Substitutions in a minibinder against a DUF3768 domain-containing protein

The target is a DUF3768 domain-containing protein from Alphaproteobacteria.

Target sequence: MTSREDVLVIRRLNDELRQKCRDGRVLITQGVLSLPQDLIRKVLTAIEAFDTFTPDNDPYGEHDFGSVKVDGTLVFWKIDYYDRTMEAGSPDPSDPDVTTRVLTIMLAEEY

Starting binder sequence: SVQLIIIGDRAFVILDSNEVISGPLPELKQHYEEYRNDETVEPRLKKEILEALAQGIKELEAQ

Modelled complex:
Amino acid sequence: MTSREDVLVIRRLNDELRQKCRDGRVLITQGVLSLPQDLIRKVLTAIEAFDTFTPDNDPYGEHDFGSVKVDGTLVFWKIDYYDRTMEAGSPDPSDPDVTTRVLTIMLAEEY
Amino acid sequence: SVQLIIIGDRAFVILDSNEVISGPLPELKQHYEEYRNDETVEPRLKKEILEALAQGIKELEAQ
């Protein structure tokens, strides 16, 4: 069970990873890397600036998923929470000492 | 091969594993020293990463 205080901590940690690439790992799929470099720059910029969370697209308030559409290309980003060994899900996503937070940037068709 | 993308005051070094090292100038310098001292990284990959980080540092300093 995740408390409201835990959700706010998770949101902050997720926002820090997405906006600053801090305290987590960032992966970009080969599909995104195959785009023209200018489009990749626009995608990374749009993901960093993403702020259109709604109850429909972010029902738990964690800021752990979203999409951007850049020059007609739809890209998803998603944050997953693993334990420190990356063998299982995190026992407590609000605790960075036991969590490896991973942001993956992928084409919508790769999701 | 390792790619370097500069956006504003940040660099993105994208590894062959698709993992990203990113940051403004102070964090790039920290990443550089961490990789320089990491004996577990395969030597050819380490050289590529350090060269990309050094290039990113150079480009950000030229701003």

All structures and binding effects described here come from computation, and none has been measured.

1. R10N is predicted to weaken binding relative to the starting design. R10, on the binder's second strand, lies against target K20 and hydrogen bonds to its backbone. The shorter, neutral asparagine bonds to the backbone of target Q19 and touches C21 instead. Elsewhere, binder I7, F12 and D16 gain contacts with target T45, C21 and Q30 respectively, while binder E27 loses its salt bridge to target R22. The new contacts apparently do not repay the losses, and R10 stays.

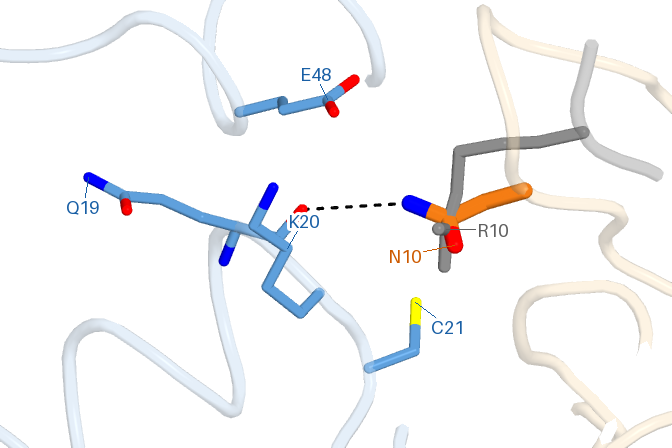
R10N beside target Q19, K20, C21 and E48, with the old side chain in gray, the new one in orange and target residues in blue. The close-ups each come from a single predicted structure, whose polar contacts are dashed; some don't hold up in repeat predictions, and the text doesn't count them.

2. The E19F candidate is also predicted to bind more weakly than the start. On the binder's third strand, E19 forms a salt bridge with target R25 and rests against L27, whereas phenylalanine only grazes R25. Binder R10 trades its hydrogen bond to target K20 for a salt bridge with E48, binder Q3 gains a hydrogen bond to target Q37, and binder I7 leaves target R41. A negative charge probably suits the neighboring arginine better than a ring does, and E19 is retained.

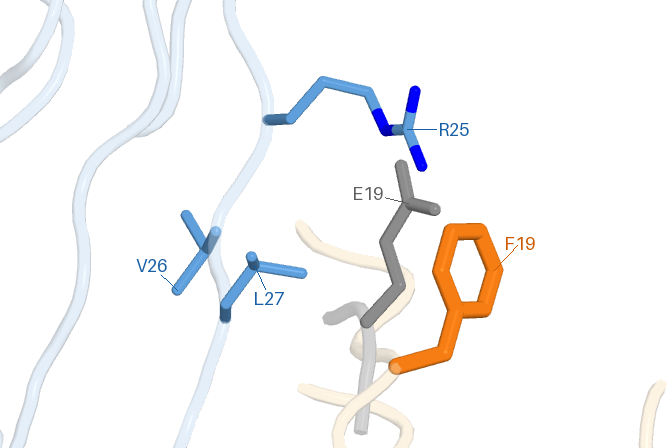
E19F with target residues R25, V26 and L27.

3. With R10Q, predicted binding weakens sharply. The binder can no longer be placed reliably on the target, so there are no new contacts to compare with arginine's hold on target K20. Glutamine can donate hydrogen bonds but lacks arginine's charge and reach, which may matter here. Why it fares worse than the still shorter asparagine is unexplained. The start remains the best design so far.

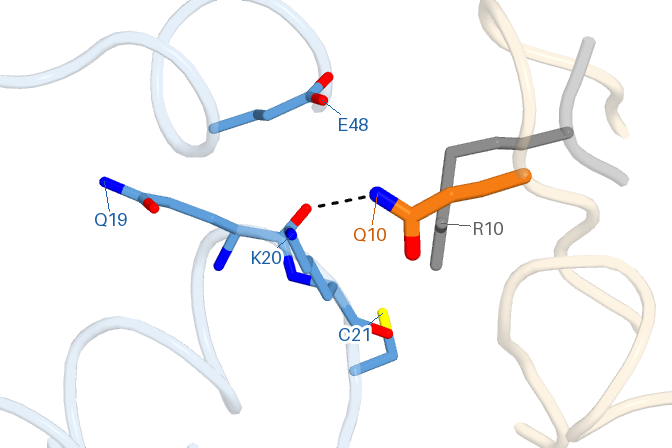
R10Q with target residues Q19, K20, C21 and E48.

4. S22N is predicted to weaken binding greatly and is dropped. Binder S22, on the third strand, sits against C21 in a target loop, and with asparagine no dependable bound arrangement emerges. Both side chains are polar and neutral, so one plausible cause is that the larger amide does not fit this spot.

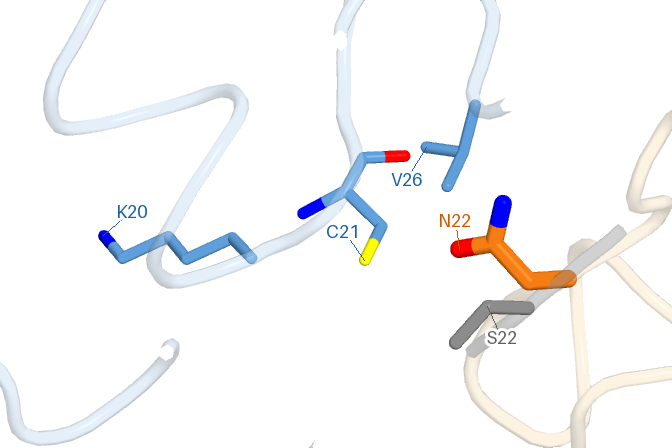
S22N shown with K20, C21 and V26 of the target.

5. For R10F, the prediction is much weaker binding, and arginine is again kept. The modelled complex is too uncertain for its contacts to be read. A phenylalanine side chain cannot donate a hydrogen bond to the backbone of target K20 as arginine does. Since asparagine, glutamine and phenylalanine all lose ground, the position seems to prefer a long, positively charged donor.

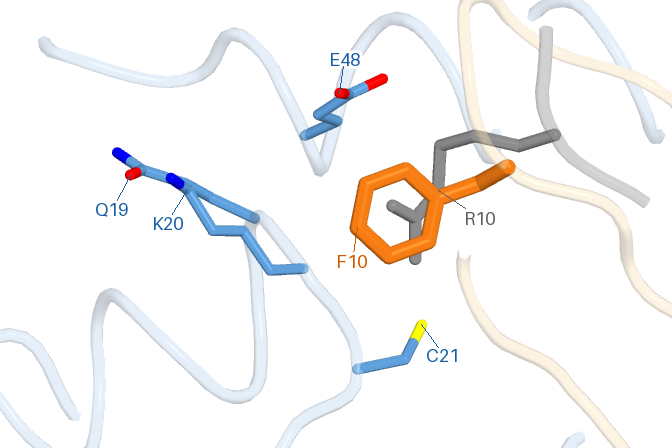
R10F with target residues Q19, K20, C21 and E48.

6. L4K leaves predicted binding about the same. L4, on the binder's first strand, only brushes target Q37. The lysine hydrogen bonds to Q37 through its backbone, which makes no direct use of the new charge. Binder R10 gains a hydrogen bond to target Q19 and a salt bridge with E48, while binder N18 stops packing against target I28. These shifts bring no clear net benefit, and L4 stays.

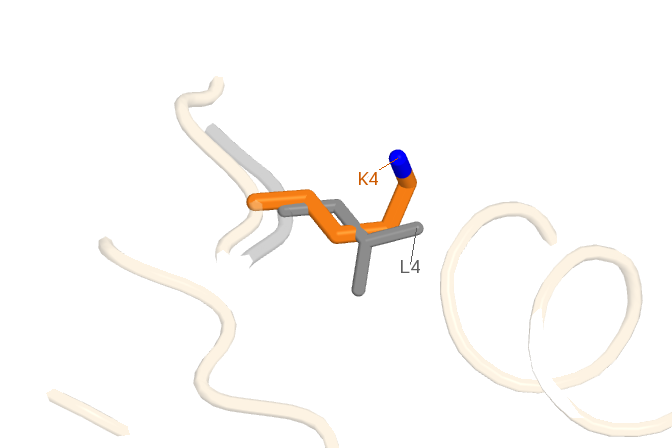
L4K in close-up, with no target residue near enough to be drawn.

7. V20Y is predicted to weaken binding severely and is not kept. Binder V20 pairs its backbone with that of V26 in a target strand, and its side chain nestles against target V26 and I28. With tyrosine, the binder finds no convincing position. The large ring probably overfills this hydrophobic site and may force the paired strands apart.

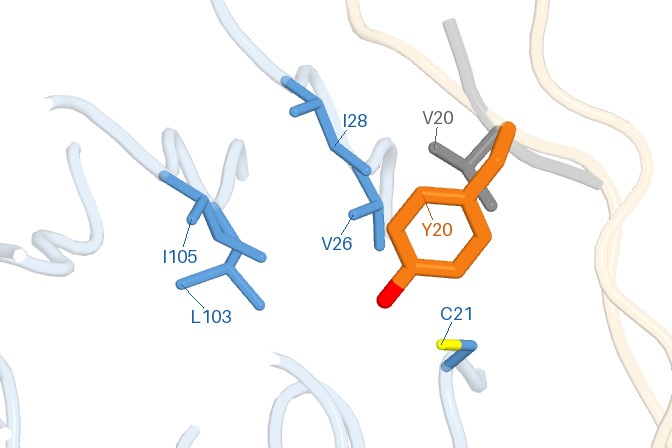
V20Y laid onto the earlier design's pose, with target C21, V26, I28, L103 and I105.

8. N18F has little predicted effect on binding and is set aside. N18, on the binder's third strand, pairs backbone to backbone with target I28, adds a side-chain hydrogen bond to that residue's backbone, and touches I28 and L33. Phenylalanine keeps the pairing, loses the side-chain bond and lies against target Q30 and L33. Either the new packing offsets the lost bond, or neither side chain contributes much.

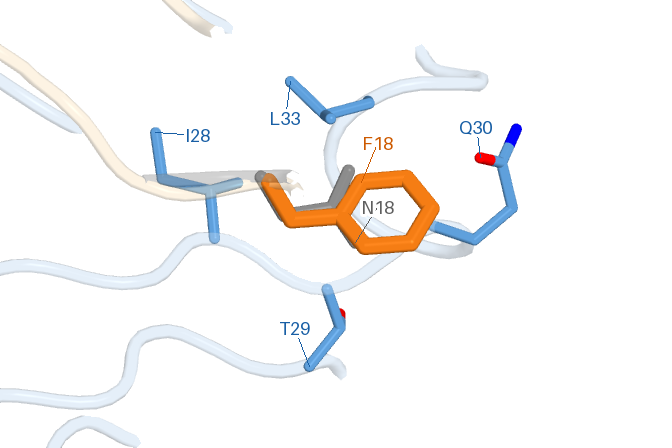
N18F with target residues I28, T29, Q30 and L33.

9. D16P is predicted to strengthen binding, and this candidate becomes the best design so far. Position 16 lies in the loop between the binder's second and third strands. Neither aspartate nor proline touches the target consistently here, so contacts do not explain the gain. Proline restricts backbone rotation and may help hold the loop in a shape suited to binding.

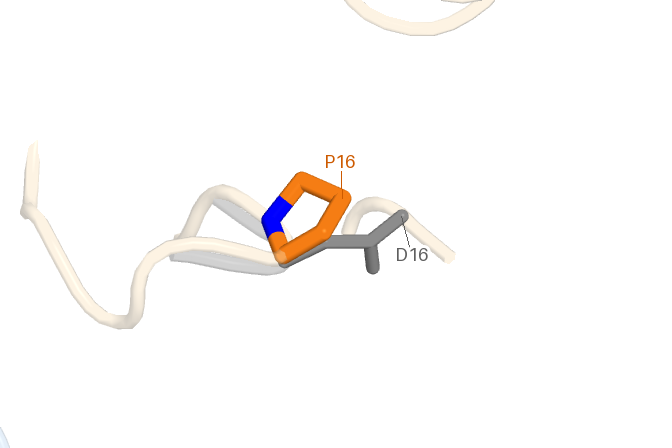
D16P in close-up, with no target residue within drawing range.

10. Adding I14L strengthens predicted binding further, and it is carried forward with D16P. In the best design so far, I14 on the binder's second strand touches target L33, while leucine reaches both L33 and I40. Binder Q3 also gains a hydrogen bond to target Q37, and the backbone of binder P16 bonds to target Q30. Leucine has the same size as isoleucine but branches farther from the backbone, which likely fits this hydrophobic patch better.

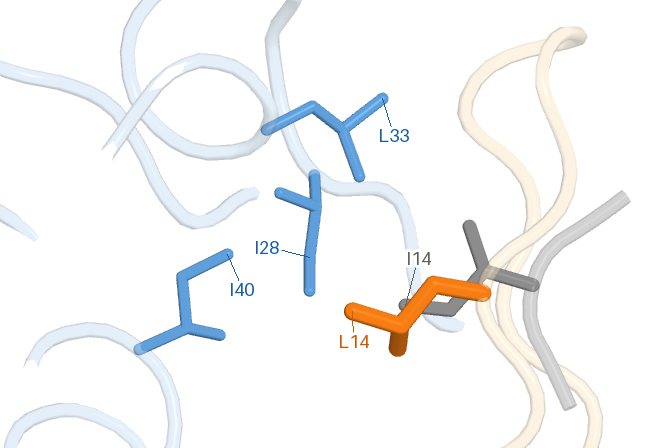
I14L shown with I28, L33 and I40 of the target.

11. L14V is predicted to weaken binding by a wide margin, so leucine stays. Valine still meets target L33 but no longer reaches I40. Binder I5 also loses its packing against target Q37 and I40, and the hydrogen bond to Q37 passes from binder Q3 to the backbone of L4. Shortening this side chain appears to loosen the neighboring strand's fit against the target helix as well.

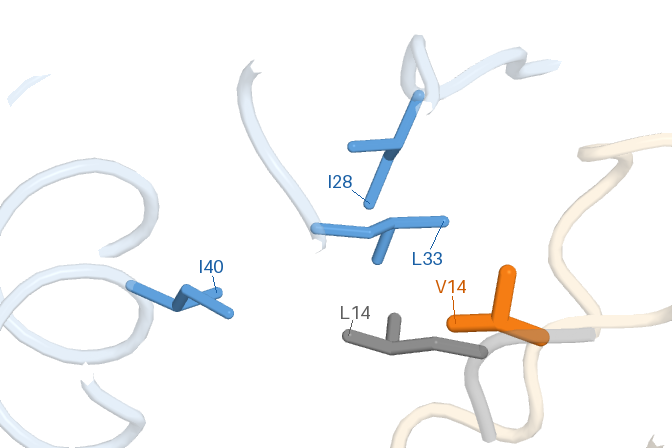
L14V with target residues I28, L33 and I40.

12. Predicted binding is essentially unchanged by S22A, and serine is retained. Alanine rests against target C21 as serine does, and binder N18 picks up a contact with target T29. The hydroxyl therefore seems dispensable. Taken with the asparagine candidate, this suggests that small size matters more than polarity at binder position 22.

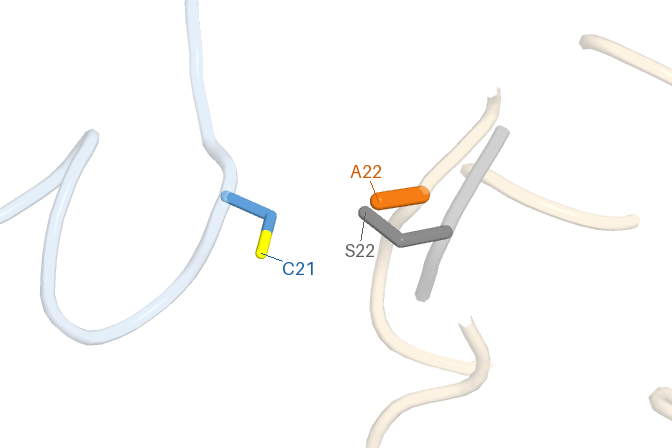
S22A beside target C21.

13. N18G is predicted to strengthen binding and joins D16P and I14L in the best design so far. Glycine keeps the backbone pairing with target I28 but gives up asparagine's packing against it, along with side-chain hydrogen bonds to the I28 backbone and to target Q30. Lost contacts alone cannot account for an improvement. Glycine can adopt backbone angles that are costly for other residues, so it may let the strands pair with less strain than asparagine or phenylalanine allows.

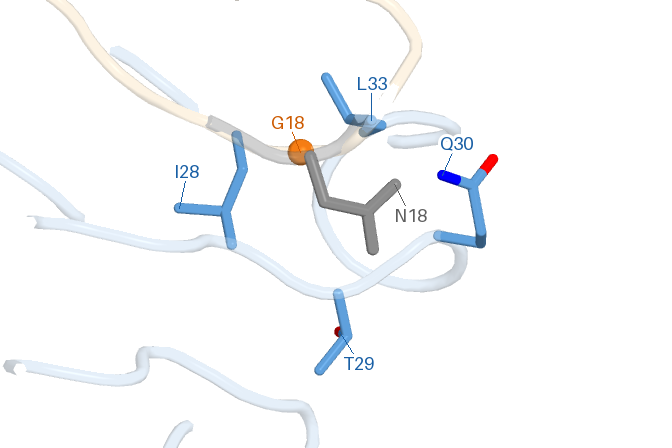
N18G with target residues I28, T29, Q30 and L33.

14. V20I makes no appreciable difference to predicted binding, and valine remains. Isoleucine preserves both the backbone pairing with target V26 and the packing against V26 and I28. Both residues are hydrophobic, beta-branched and well suited to strands. The site seems to have room for an extra methylene group, though not for a tyrosine ring.

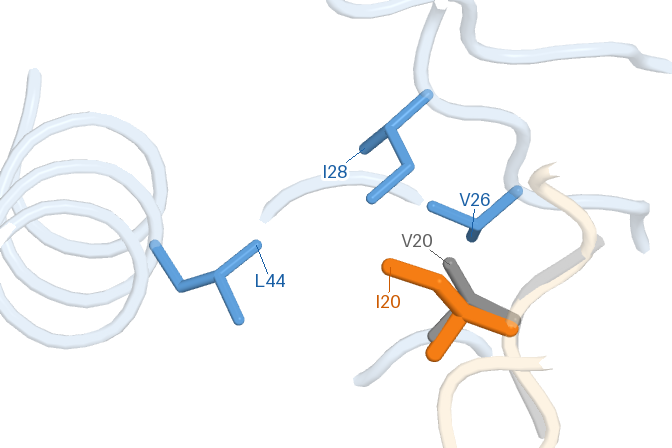
V20I shown with V26, I28 and L44 of the target.

15. The substitution L14F is predicted to weaken binding and is discarded. In the best design so far, binder L14 touches target I28, L33 and I40. Phenylalanine keeps I28 and L33 but meets L44 in place of I40. Binder S22 comes away from target C21, while the backbone of binder L4 bonds to target Q37. The ring may shift the binder on the surface, and, as with valine, the weaker result accompanies a loss of contact with target I40.

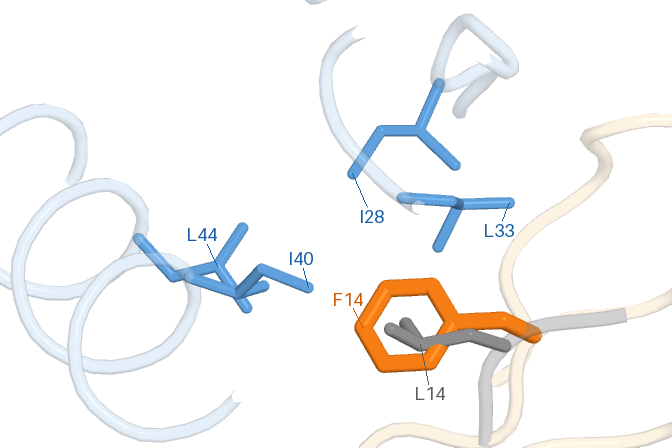
L14F with target residues I28, L33, I40 and L44.

16. With P24T, binding is predicted to stay about level. P24 lies in the loop after the binder's third strand and makes only glancing contact with target R22, as does threonine. The added hydroxyl finds no steady partner on the target, which fits a position at the margin of the interface. Proline is kept.

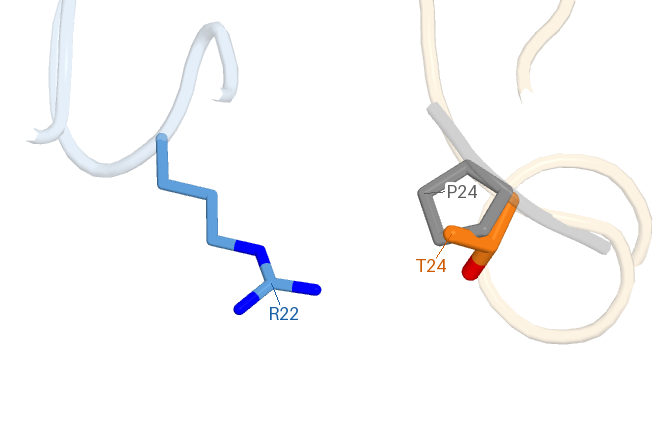
P24T beside target R22.

17. L14Y is predicted to weaken binding drastically and is not adopted. Where leucine fits among target I28, L33 and I40, tyrosine leaves the binder without a trustworthy placement. It probably combines the awkward bulk of phenylalanine with the cost of burying a hydroxyl among hydrophobic side chains.

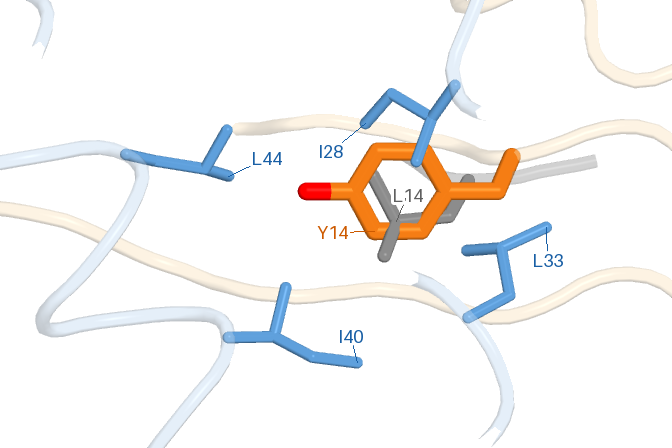
L14Y shown with I28, L33, I40 and L44 of the target.

18. I5V is predicted to be roughly neutral for binding, so isoleucine stays. On the binder's first strand, I5 lies against Q37, I40 and R41 of a target helix. The shorter valine keeps Q37 and R41 but loses I40. That loss may be tolerable because binder L14 can also cover target I40.

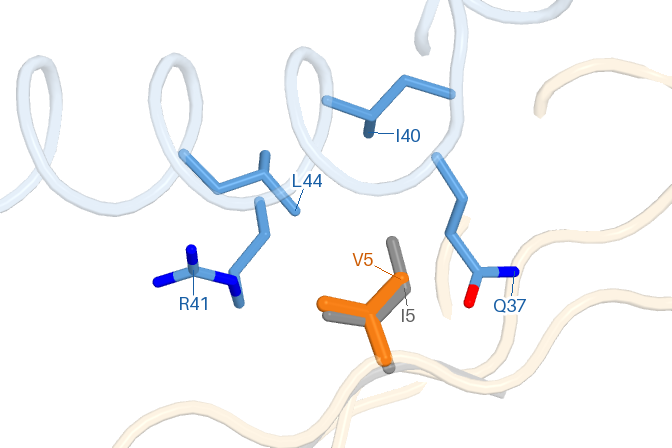
I5V with target residues Q37, I40, R41 and L44.

The best design overall is candidate 13, which carries I14L, D16P and N18G. It is predicted to bind far more strongly than the start, and its interface is modelled with confidence.

Final binder sequence: SVQLIIIGDRAFVLLPSGEVISGPLPELKQHYEEYRNDETVEPRLKKEILEALAQGIKELEAQ

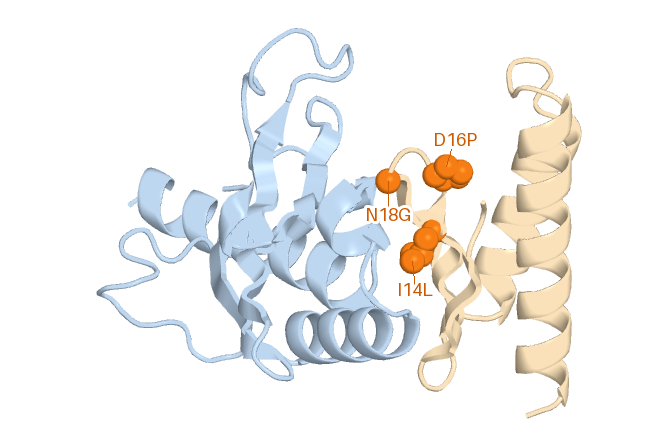
The whole final complex, with the target in pale blue, the binder in pale orange and the side chains that differ from the start as orange spheres.

Against this target, the predictions favor a binder that pairs a strand with the target's own and covers the adjoining hydrophobic surface. Binder positions 18 and 20 make the backbone hydrogen bonds to target I28 and V26. Glycine does best of the residues tried at 18, and valine or isoleucine suits 20. Position 14 favors leucine, which spans target I28, L33 and I40, and the loop at 16 favors proline over aspartate. Binder I5, I7 and F12 cover the target helix from Q37 to L44. Valine serves about as well at 5, while 7 and 12 are untested.

Around this core, the predictions favor arginine at binder position 10 for the backbone of target K20, glutamate at 19 for target R25, and a small serine or alanine at 22 against target C21. Binder Q3 and E27 add modelled polar links to target Q37 and R22, though neither is tested by substitution. Binder positions 4 and 24 tolerate the replacements tried.

The changes to avoid, because they are predicted to weaken binding, are aromatic or beta-branched residues in place of binder L14, tyrosine at 20, asparagine at 22, and the uncharged replacements tried for R10 and E19.